The surface this binder covers is mostly the outer face of a helix near the start of the target, with part of a second helix alongside. Greasy side chains run down the middle, and positively charged arginines and lysines flank them. The target is the response regulatory domain-containing protein from an unclassified Asticcacaulis, and the binder is a nanobody, a single antibody domain that reaches its target through three loops, CDR1 to CDR3. Such regulatory domains typically switch state when a conserved aspartate is phosphorylated. All structures and outcomes here are computed, not measured: each verdict on binding comes from a predicted interface.

Target sequence: MTGMEIERSARVLLVEDNRGDAMLTCRAFKRAQRVRHIVVAETGEKGLSILRREDGFDDADRPDIILLDLNLPGIGGHDFLSEVKSDPALRCIPIIVLSSSSARADVVGSYNRHANGYITKPVTIDAYDGIVAKIEDYWFQLMQLPADEAEYH
Starting binder sequence: QVQLQESGGGLVQAGGSLRLSCAASGSDFTLDLMGWYRQAPGKQRELVAHSLADGTTDYADSVKGRFTISRDNAKNTVYLQMNSLKPEDTAVYYCNADYLGGTGYVDDYWGQGTQVTVSS

In silico complex, binder last:
Amino acid sequence: MTGMEIERSARVLLVEDNRGDAMLTCRAFKRAQRVRHIVVAETGEKGLSILRREDGFDDADRPDIILLDLNLPGIGGHDFLSEVKSDPALRCIPIIVLSSSSARADVVGSYNRHANGYITKPVTIDAYDGIVAKIEDYWFQLMQLPADEAEYH
Amino acid sequence: QVQLQESGGGLVQAGGSLRLSCAASGSDFTLDLMGWYRQAPGKQRELVAHSLADGTTDYADSVKGRFTISRDNAKNTVYLQMNSLKPEDTAVYYCNADYLGGTGYVDDYWGQGTQVTVSS
Repeated sequence: MTGMEIERSARVLLVEDNRGDAMLTCRAFKRAQRVRHIVVAETGEKGLSILRREDGFDDADRPDIILLDLNLPGIGGHDFLSEVKSDPALRCIPIIVLSSSSARADVVGSYNRHANGYITKPVTIDAYDGIVAKIEDYWFQLMQLPADEAEYH
Repeated sequence: QVQLQESGGGLVQAGGSLRLSCAASGSDFTLDLMGWYRQAPGKQRELVAHSLADGTTDYADSVKGRFTISRDNAKNTVYLQMNSLKPEDTAVYYCNADYLGGTGYVDDYWGQGTQVTVSS
């Protein structure tokens, strides 16, 4: 009986316009082997369409967490954060900012917009593996995550 | 339909060199990440080296200083120059490439592998 249970793999939405950074992040999750579903949105607008299941994303799965770069084309990262956190259907999804900036204004601004965390992007490729391991240990092993939005209305 | 084809494997004595090549066909776009993995008998497949389209590279600690990765974006071809080879480098070497598609999913491509055998 116990050998029949299959644990659902974690789902991540990565909102990141830099393809190199996106690849490094995705590779780090692939090597860690806990996240099997990572979707990249190269703009904030695409990220919102995925979350809302609009504009050709009707069958998109809800992510367990969002990793968000602040420096986005179109709507910026802080505006994306505000948009998601003001939406009753989406606001319970944890959003962890992953940004090259360590400026106080960016950190404080993100938390004031209800970010669930702020991580400065590493400067080395090996450090991506370390950050991903910590995200997995904290968010997918230690923490309880909200389920489908229907359970929290 | 991206297909990856490795070449350049073979038998070499310890201390020798080999150059691996991997060409991608079936793609008119630049692959975002190209690189090399290896798998020795009874071991898990491990990263050897990779190169992003912008030229950023990374290497496994066990090959730093001995192996050099390079790529030609126009040909979607990646190379691995392997110097100072050791018996521990004996493995099947697999070419790998990733591409971020318009759907947001990363497409993952693998070659068939090429055997590298380093005799003592």

Residues are numbered sequentially along each chain, not by an antibody scheme. In the starting model, the binder's Asp32 (CDR1) forms a salt bridge with the target's Arg19 and packs against its Met23. The binder's Leu52 (CDR2) lies on the target's Gly20, Met23 and Leu24, while the binder's His50 and Asp58 (CDR2) rest on the target's Ile125. From CDR3, the binder's Val106 covers the target's Met23 and Cys26, and the binder's Asp108 pairs with the target's Lys30. Swaps are made two at a time, each pair on the best design so far.

Should Y99H and T103D be made, recognition of the target is predicted to improve. Both sites are in CDR3. Tyr99 only grazes the target's Arg19, whereas His99 hydrogen-bonds to it, a polar contact that may contribute to the gain. Position 103 stays at the edge: Thr103 lightly touches the target's Val39, Lys46 and Phe57, and Asp103 keeps only the first and last. Both swaps are carried forward.

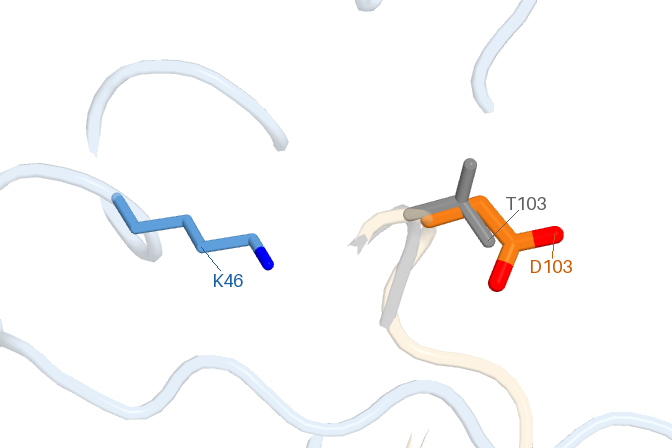
T103D in the binder, with the old side chain in gray, the new one in orange and the target's Lys46 in blue. Here and below, any dashes link polar atoms that lie close in one sampled model; the discussion ignores those that don't recur across predictions.

Judged against the best design so far, D98E and G101R together are predicted to confer improved binding. In CDR3, Asp98 forms a salt bridge with the target's Arg27; the longer Glu98 keeps the negative charge but pairs with the target's Lys30. Position 101 has no steady target contact before or after. The binder's His50 gains packing on Arg27, yet the binder's Tyr37 and Asn96 lose hydrogen bonds to that same arginine. The contacts don't clearly explain the gain. This mutant becomes the best design so far.

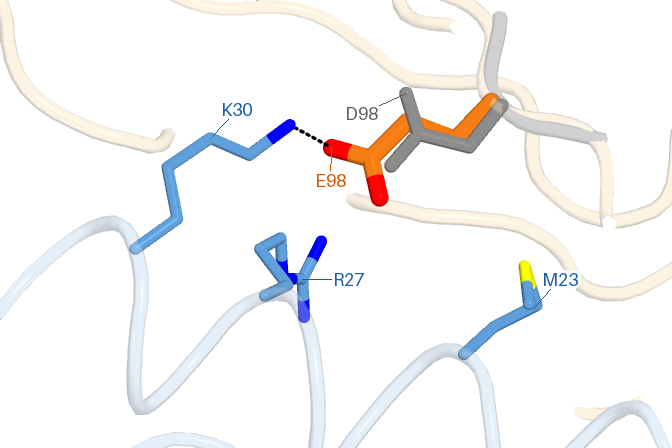
D98E in the binder, with the target's Met23, Arg27 and Lys30.

By the model's reckoning, the mutant with L33M and D108R is a weaker binder than the best design so far. In CDR1, Met33 keeps Leu33's packing on the target's Met23 and Arg27. In CDR3, Asp108 gives up its salt bridge with the target's Lys30, and Arg108 finds no steady partner; a positive charge is probably a poor fit beside a lysine. The binder also settles differently, with Leu47 and His50 losing their packing on the target's Ile125. The best design stays as it was.

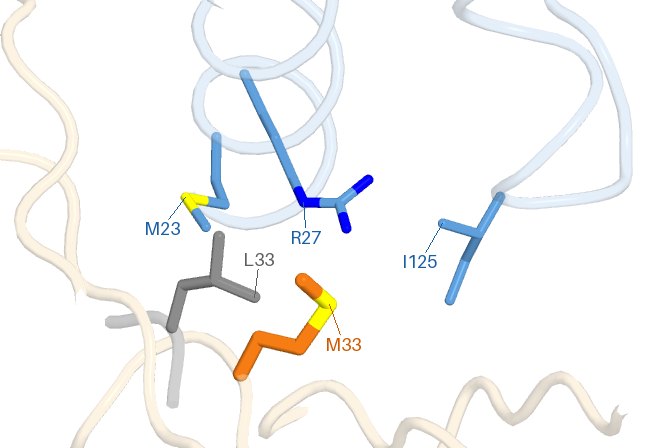
L33M in the binder, with the target's Met23, Arg27 and Ile125.

Flagging Y105E and D108E, both in CDR3: probably tighter than the best design so far. Tyr105 packs on the target's Val39, while Glu105 only brushes the target's Arg36. Glu108 keeps its negative charge but merely grazes the target's Lys30, losing Asp108's salt bridge. The binder shifts as a whole: its Glu98 now forms a salt bridge with the target's Arg27, and its Asp58 hydrogen-bonds to the backbone of the target's Asp126. Those polar contacts may outweigh what is lost, including His50's contacts with Arg27. Both swaps are carried forward.

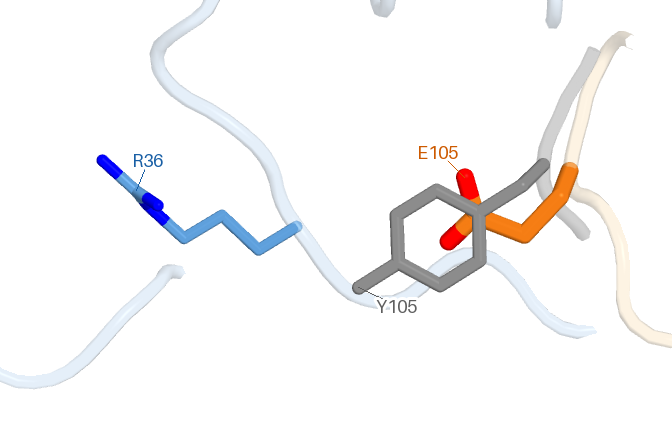
Y105E, with the old binder laid onto the new pose and the target's Arg36 shown.

Assuming the binder acquires L52V and D107Q, the complex with the target is expected to be less stable. Leu52, in CDR2, packs on the target's Gly20 and Leu24. The smaller Val52 still reaches Leu24 and touches Ile125, but leaves Gly20. In CDR3, Asp107 lightly touches the target's Lys30, and Gln107 has no steady contact. Reduced greasy coverage is a plausible cause, though the two swaps can't be separated. The best design is unchanged.

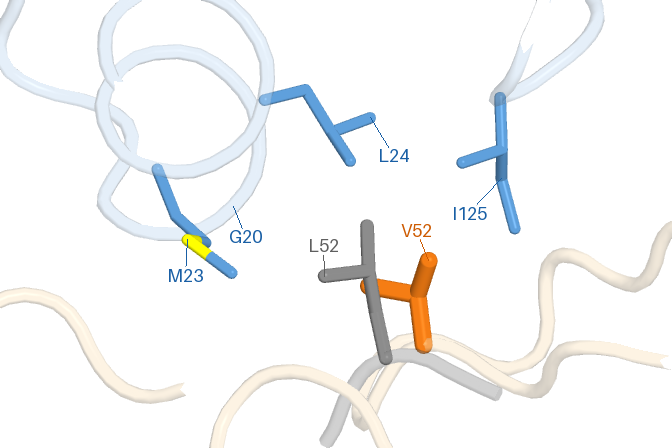
L52V in the binder, with the target's Gly20, Met23, Leu24 and Ile125.

Should D32N and V106L be made, recognition is predicted to deteriorate. In CDR1, Asn32 still packs on the target's Met23 but, being uncharged, loses Asp32's salt bridge with Arg19. In CDR3, Leu106 stays on Met23 and spreads to the target's Arg27 and Lys30, but leaves Cys26; its backbone hydrogen bond to Lys30 survives. The binder's His99 also loses its hydrogen bond to Arg19. The missing charge at position 32 probably matters, although Leu106 may share the blame. Neither swap is kept.

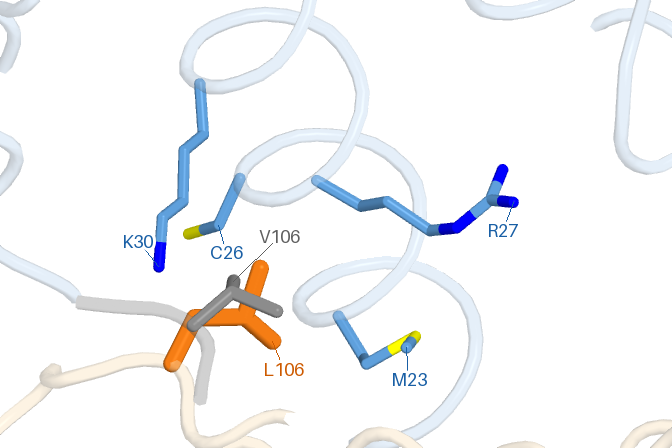
V106L in the binder, with the target's Met23, Cys26, Arg27 and Lys30.

Judged against the best design so far, D58K and L100Y together are predicted to confer much weaker binding. In CDR2, Asp58 packs on the target's Thr124 and Ile125 and hydrogen-bonds to the backbone of Ile125 and Asp126, despite sitting near Asp126's like charge. Lys58 packs only on Asp126. In CDR3, Tyr100 keeps Leu100's packing on the target's Ala22, Met23 and Cys26, and its backbone hydrogen bond to Arg19, while adding side-chain packing on Arg19. Losing Asp58's hydrogen bonds is the likelier harm, since position 100 loses no listed contact. The earlier design stands.

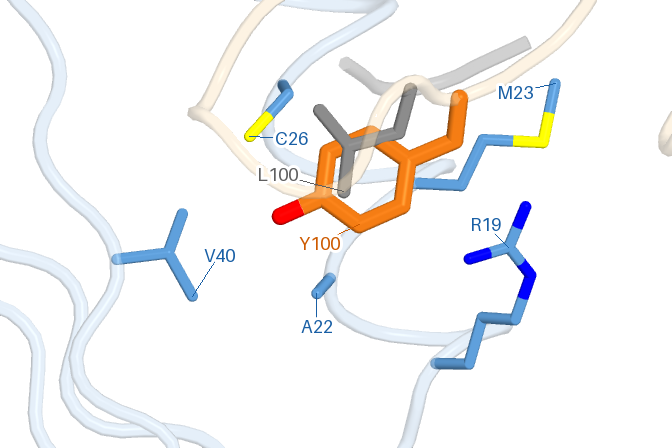
L100Y in the binder, with the target's Arg19, Ala22, Met23, Cys26 and Val40.

By the model's reckoning, the mutant with L33R and L100F is a weaker binder than the best design so far. In CDR1, Leu33 packs on the target's Met23, Arg27 and Ile125; Arg33 touches only Arg27, where two positive charges probably repel. In CDR3, Phe100 retains Leu100's contacts and adds packing on the target's Arg19. Elsewhere, the binder's Val106 slips off Met23, and His99 loses its hydrogen bond to Arg19. The best design stays in place.

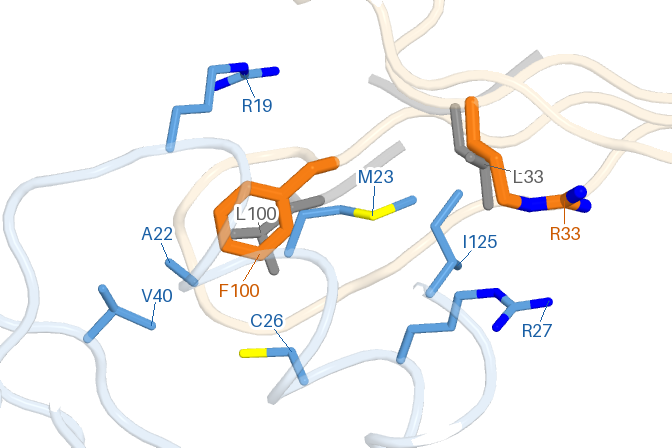
L100F and L33R in the binder, with target residues including Arg19, Met23, Arg27 and Ile125.

Flagging E98Q and L100D, two CDR3 swaps: probably much looser than the best design so far. Glu98 forms a salt bridge with the target's Arg27, and Leu100 packs on the target's Ala22, Met23 and Cys26. With both replaced, the model can't place the binder reliably, so no new contacts can be read. A charged Asp100 would suit that greasy patch poorly, which may be part of the trouble. Neither swap is carried forward.

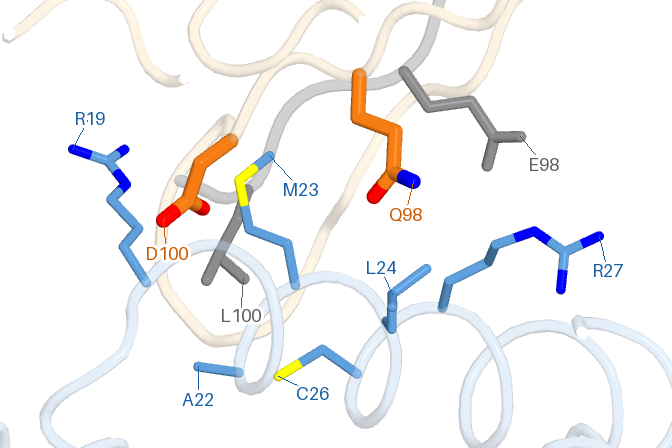
L100D and E98Q in the binder, with target residues including Arg19, Met23, Cys26 and Arg27.

Assuming the binder acquires G104L and V106T, the complex is expected to be less stable. Both sites are in CDR3. Gly104 barely touches the target's Cys26 and Ile38, whereas Leu104 packs on Ile38, Val39 and Val40. Thr106 adds a side-chain hydrogen bond to the target's Lys30 and packs on Arg27, but abandons Met23 and Cys26. The more polar threonine is probably a poorer match for that greasy pair, and Leu104's new contacts don't rescue the mutant. The best design remains.

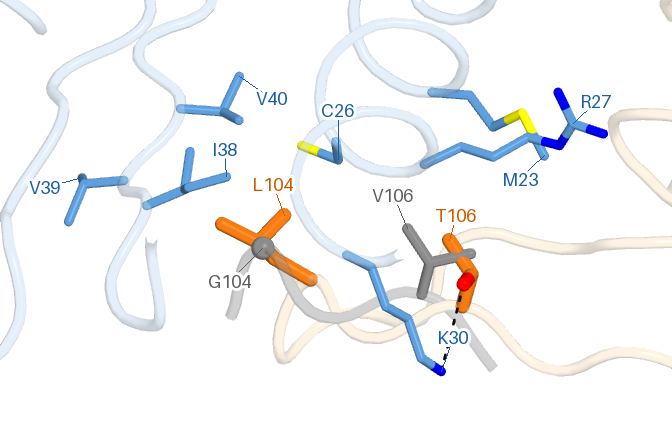
V106T and G104L in the binder, with target residues including Met23, Cys26, Lys30 and Val39.

Should D32T and L52S be made, recognition is predicted to deteriorate sharply. Asp32 (CDR1) pairs with the target's Arg19 and packs on Met23, while Leu52 (CDR2) covers the target's Gly20 and Leu24. The mutant's position on the target can't be modelled with confidence, so the replacement contacts are unknown. The pair removes a negative charge and a greasy side chain at once, and either loss could be responsible. The best design is unchanged.

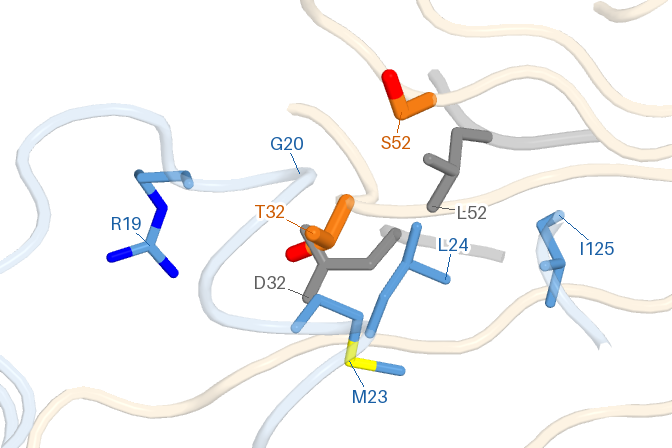
L52S and D32T in the binder, with the target's Arg19, Gly20, Met23, Leu24 and Ile125.

Judged against the best design so far, D32M and T57Y together are predicted to confer diminished binding. In CDR1, Met32 has no steady target contact, so Asp32's salt bridge with Arg19 and packing on Met23 both vanish. In CDR2, Tyr57 brushes the target's Ile125 no more firmly than Thr57 does. The binder's His50 gains a hydrogen bond to the target's Asp126, but His99 loses its own to Arg19. An uncharged side chain opposite Arg19 is the likeliest weakness. Neither swap is kept.

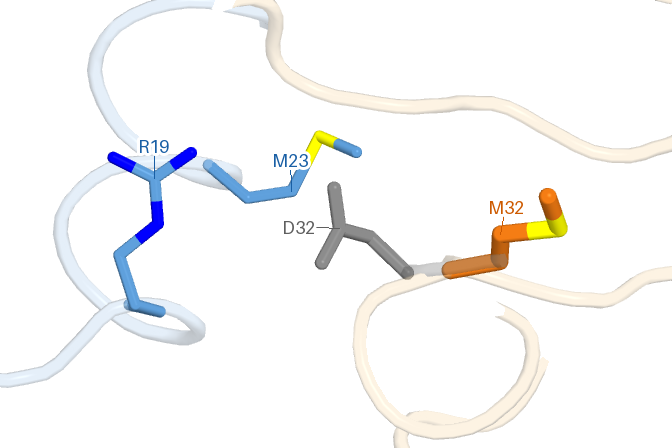
D32M in the binder, with the target's Arg19 and Met23.

By the model's reckoning, the mutant with D32Y and H50D is a far weaker binder than the best design so far. Tyr32, in CDR1, makes no steady target contact in place of Asp32's salt bridge and packing. In CDR2, Asp50 gains a salt bridge with the target's Arg27 but gives up His50's packing on Ile125. The binder shifts, and both His99 and the backbone of Leu100 lose their hydrogen bonds to Arg19. One new charge pair apparently can't repay so many losses around that arginine. The earlier design stands.

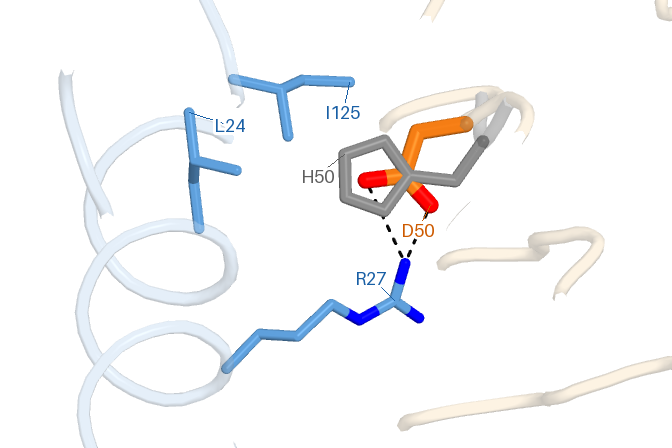
H50D, with the old binder laid onto the new pose and the target's Leu24, Arg27 and Ile125 shown.

Flagging T57R and E98Q: probably indistinguishable from the best design so far. In CDR2, Arg57 only brushes the target's Ile125, as Thr57 does. In CDR3, Gln98 exchanges Glu98's salt bridge with the target's Arg27 for a hydrogen bond to it, and packs on Met23. That retained polar link may be why so little changes, though one swap could also be masking the other. With no predicted gain, the best design stays as it was.

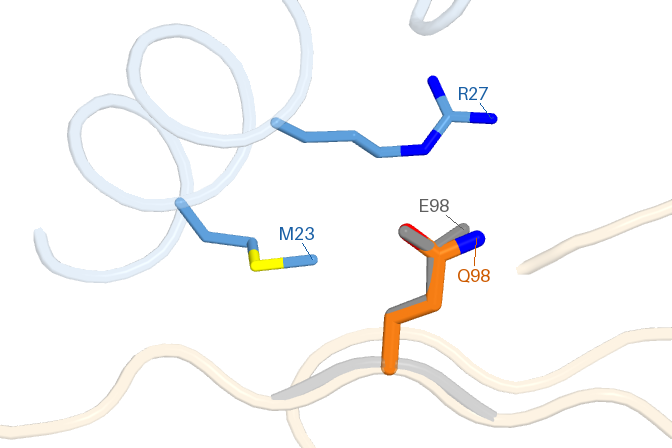
E98Q in the binder, with the target's Met23 and Arg27.

Assuming the binder acquires L100Q and V106E, the complex is expected to be far less stable. In CDR3, Gln100 keeps the backbone hydrogen bond to the target's Arg19 and packing on Met23, but leaves Ala22 and Cys26. Glu106 hydrogen-bonds to Arg27's backbone and packs on Arg27, but no longer covers Met23 or Cys26. Two polar side chains in place of greasy ones probably leave this patch poorly matched. Neither swap is carried forward.

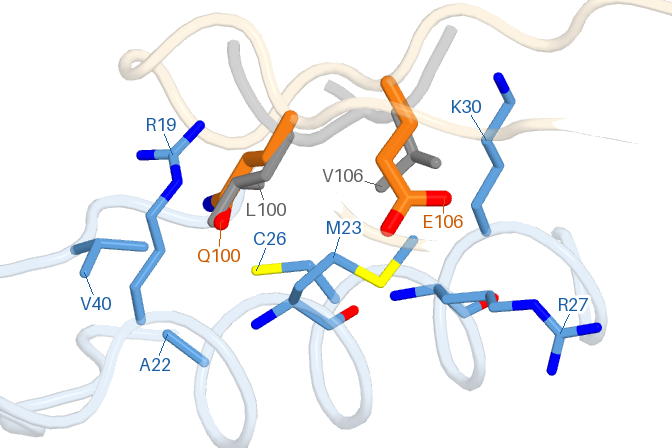
L100Q and V106E in the binder, with target residues including Arg19, Met23, Cys26 and Arg27.

Should D58P and L100F be made, recognition is predicted to deteriorate. In CDR2, Pro58 still packs on the target's Ile125 but loses Thr124 and Asp58's side-chain hydrogen bonds to the backbone of Ile125 and Asp126. In CDR3, Phe100 keeps Leu100's contacts and adds packing on Arg19. The binder's His99 loses its hydrogen bond to Arg19, and Leu52 leaves Gly20. Proline's side chain cannot hydrogen-bond, which probably accounts for part of the loss. The best design remains.

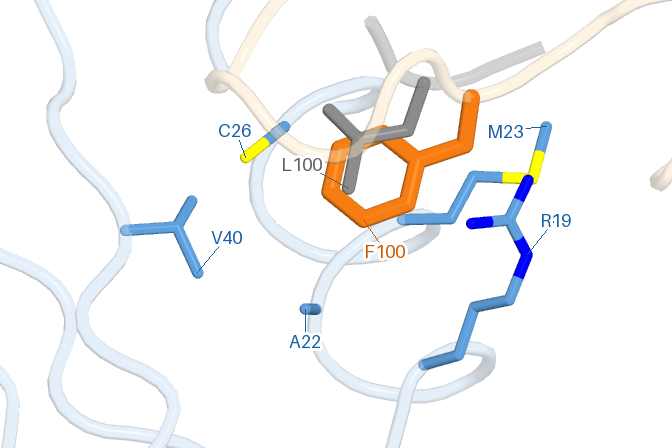
L100F in the binder, with the target's Arg19, Ala22, Met23, Cys26 and Val40.

Judged against the best design so far, E98R and V106I together are predicted to confer far weaker binding. Both sites are in CDR3. Arg98 puts a positive charge near the target's Arg27, where Glu98 forms a salt bridge; repulsion is the probable problem. Ile106 still packs on Met23 and Cys26 and adds Arg27, but its backbone hydrogen bond to Lys30 is gone. A new salt bridge between the binder's Glu105 and the target's Lys30 doesn't compensate. The best design is unchanged.

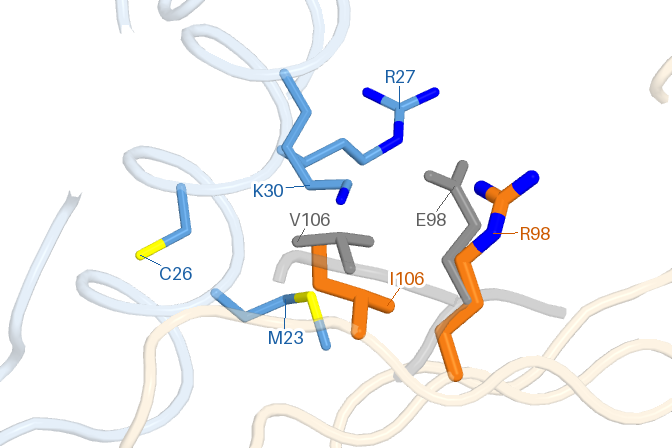
V106I and E98R in the binder, with the target's Met23, Cys26, Arg27 and Lys30.

By the model's reckoning, the mutant with T57G and E98A is a weaker binder than the best design so far. In CDR2, Gly57 loses even Thr57's faint touch on the target's Ile125. In CDR3, the small, uncharged Ala98 only grazes Met23 and Arg27, so Glu98's salt bridge is lost. The binder's Glu108 finds a new salt bridge with the target's Arg31, but Leu33 and Val106 lose packing on Arg27 and Met23 respectively. The missing charge at position 98 is a likely contributor. Neither swap is kept.

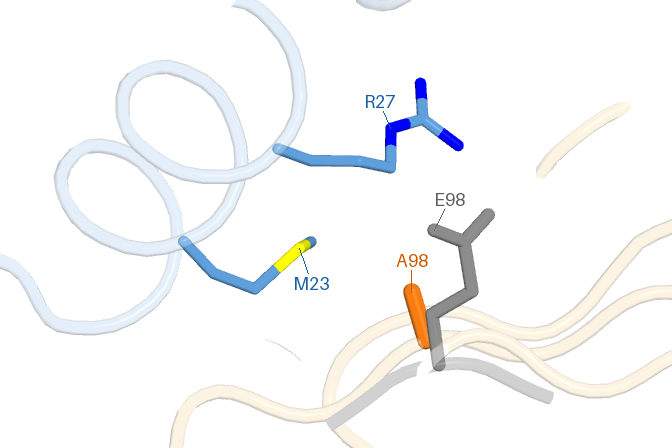
E98A in the binder, with the target's Met23 and Arg27.

The overall best is therefore the mutant that carries Y99H, T103D, D98E, G101R, Y105E and D108E, all in CDR3. It is predicted to bind far better than the starting design, with a confidently modelled interface.

Final binder sequence: QVQLQESGGGLVQAGGSLRLSCAASGSDFTLDLMGWYRQAPGKQRELVAHSLADGTTDYADSVKGRFTISRDNAKNTVYLQMNSLKPEDTAVYYCNAEHLRGDGEVDEYWGQGTQVTVSS

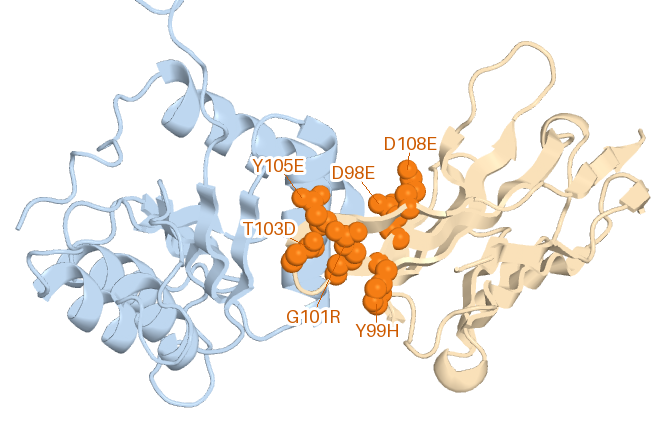
The whole final complex, with the target in pale blue, the binder in pale orange and the side chains that differ from the start as orange spheres.

What does this target want from a binder? The predictions favor negative charge facing its arginines and greasy side chains between them. Binder position 32 is best left as aspartate, opposite the target's Arg19: asparagine, threonine, methionine and tyrosine all fare worse, though always with a companion swap. Position 98 should reach the target's Arg27 with a negative or at least hydrogen-bonding side chain. Glutamate serves well, and glutamine holds level in one pair but not beside L100D; alanine and arginine both appear in weaker mutants.

Positions 33, 52, 100 and 106 form the greasy center, over target residues such as Met23, Leu24 and Cys26. Leucine at the first three and valine at 106 are the safest choices. Even similar greasy replacements appear only in weaker pairs, so fit seems to count as well as greasiness, although no swap there was tested alone. Aspartate at 58 is worth keeping for its hydrogen bonds to the target's backbone, and histidine at 50 for its packing on Ile125.

At the rim, His99, Arg101, Asp103, Glu105 and Glu108 all arrived in improving pairs, so their separate worth is unknown. What to avoid is clearer: polar side chains in the greasy center, and positive charge facing the target's Arg27 or Lys30. Positive charge isn't excluded everywhere, since Arg101 sits in the best design and Arg57 appears in a pair that holds level.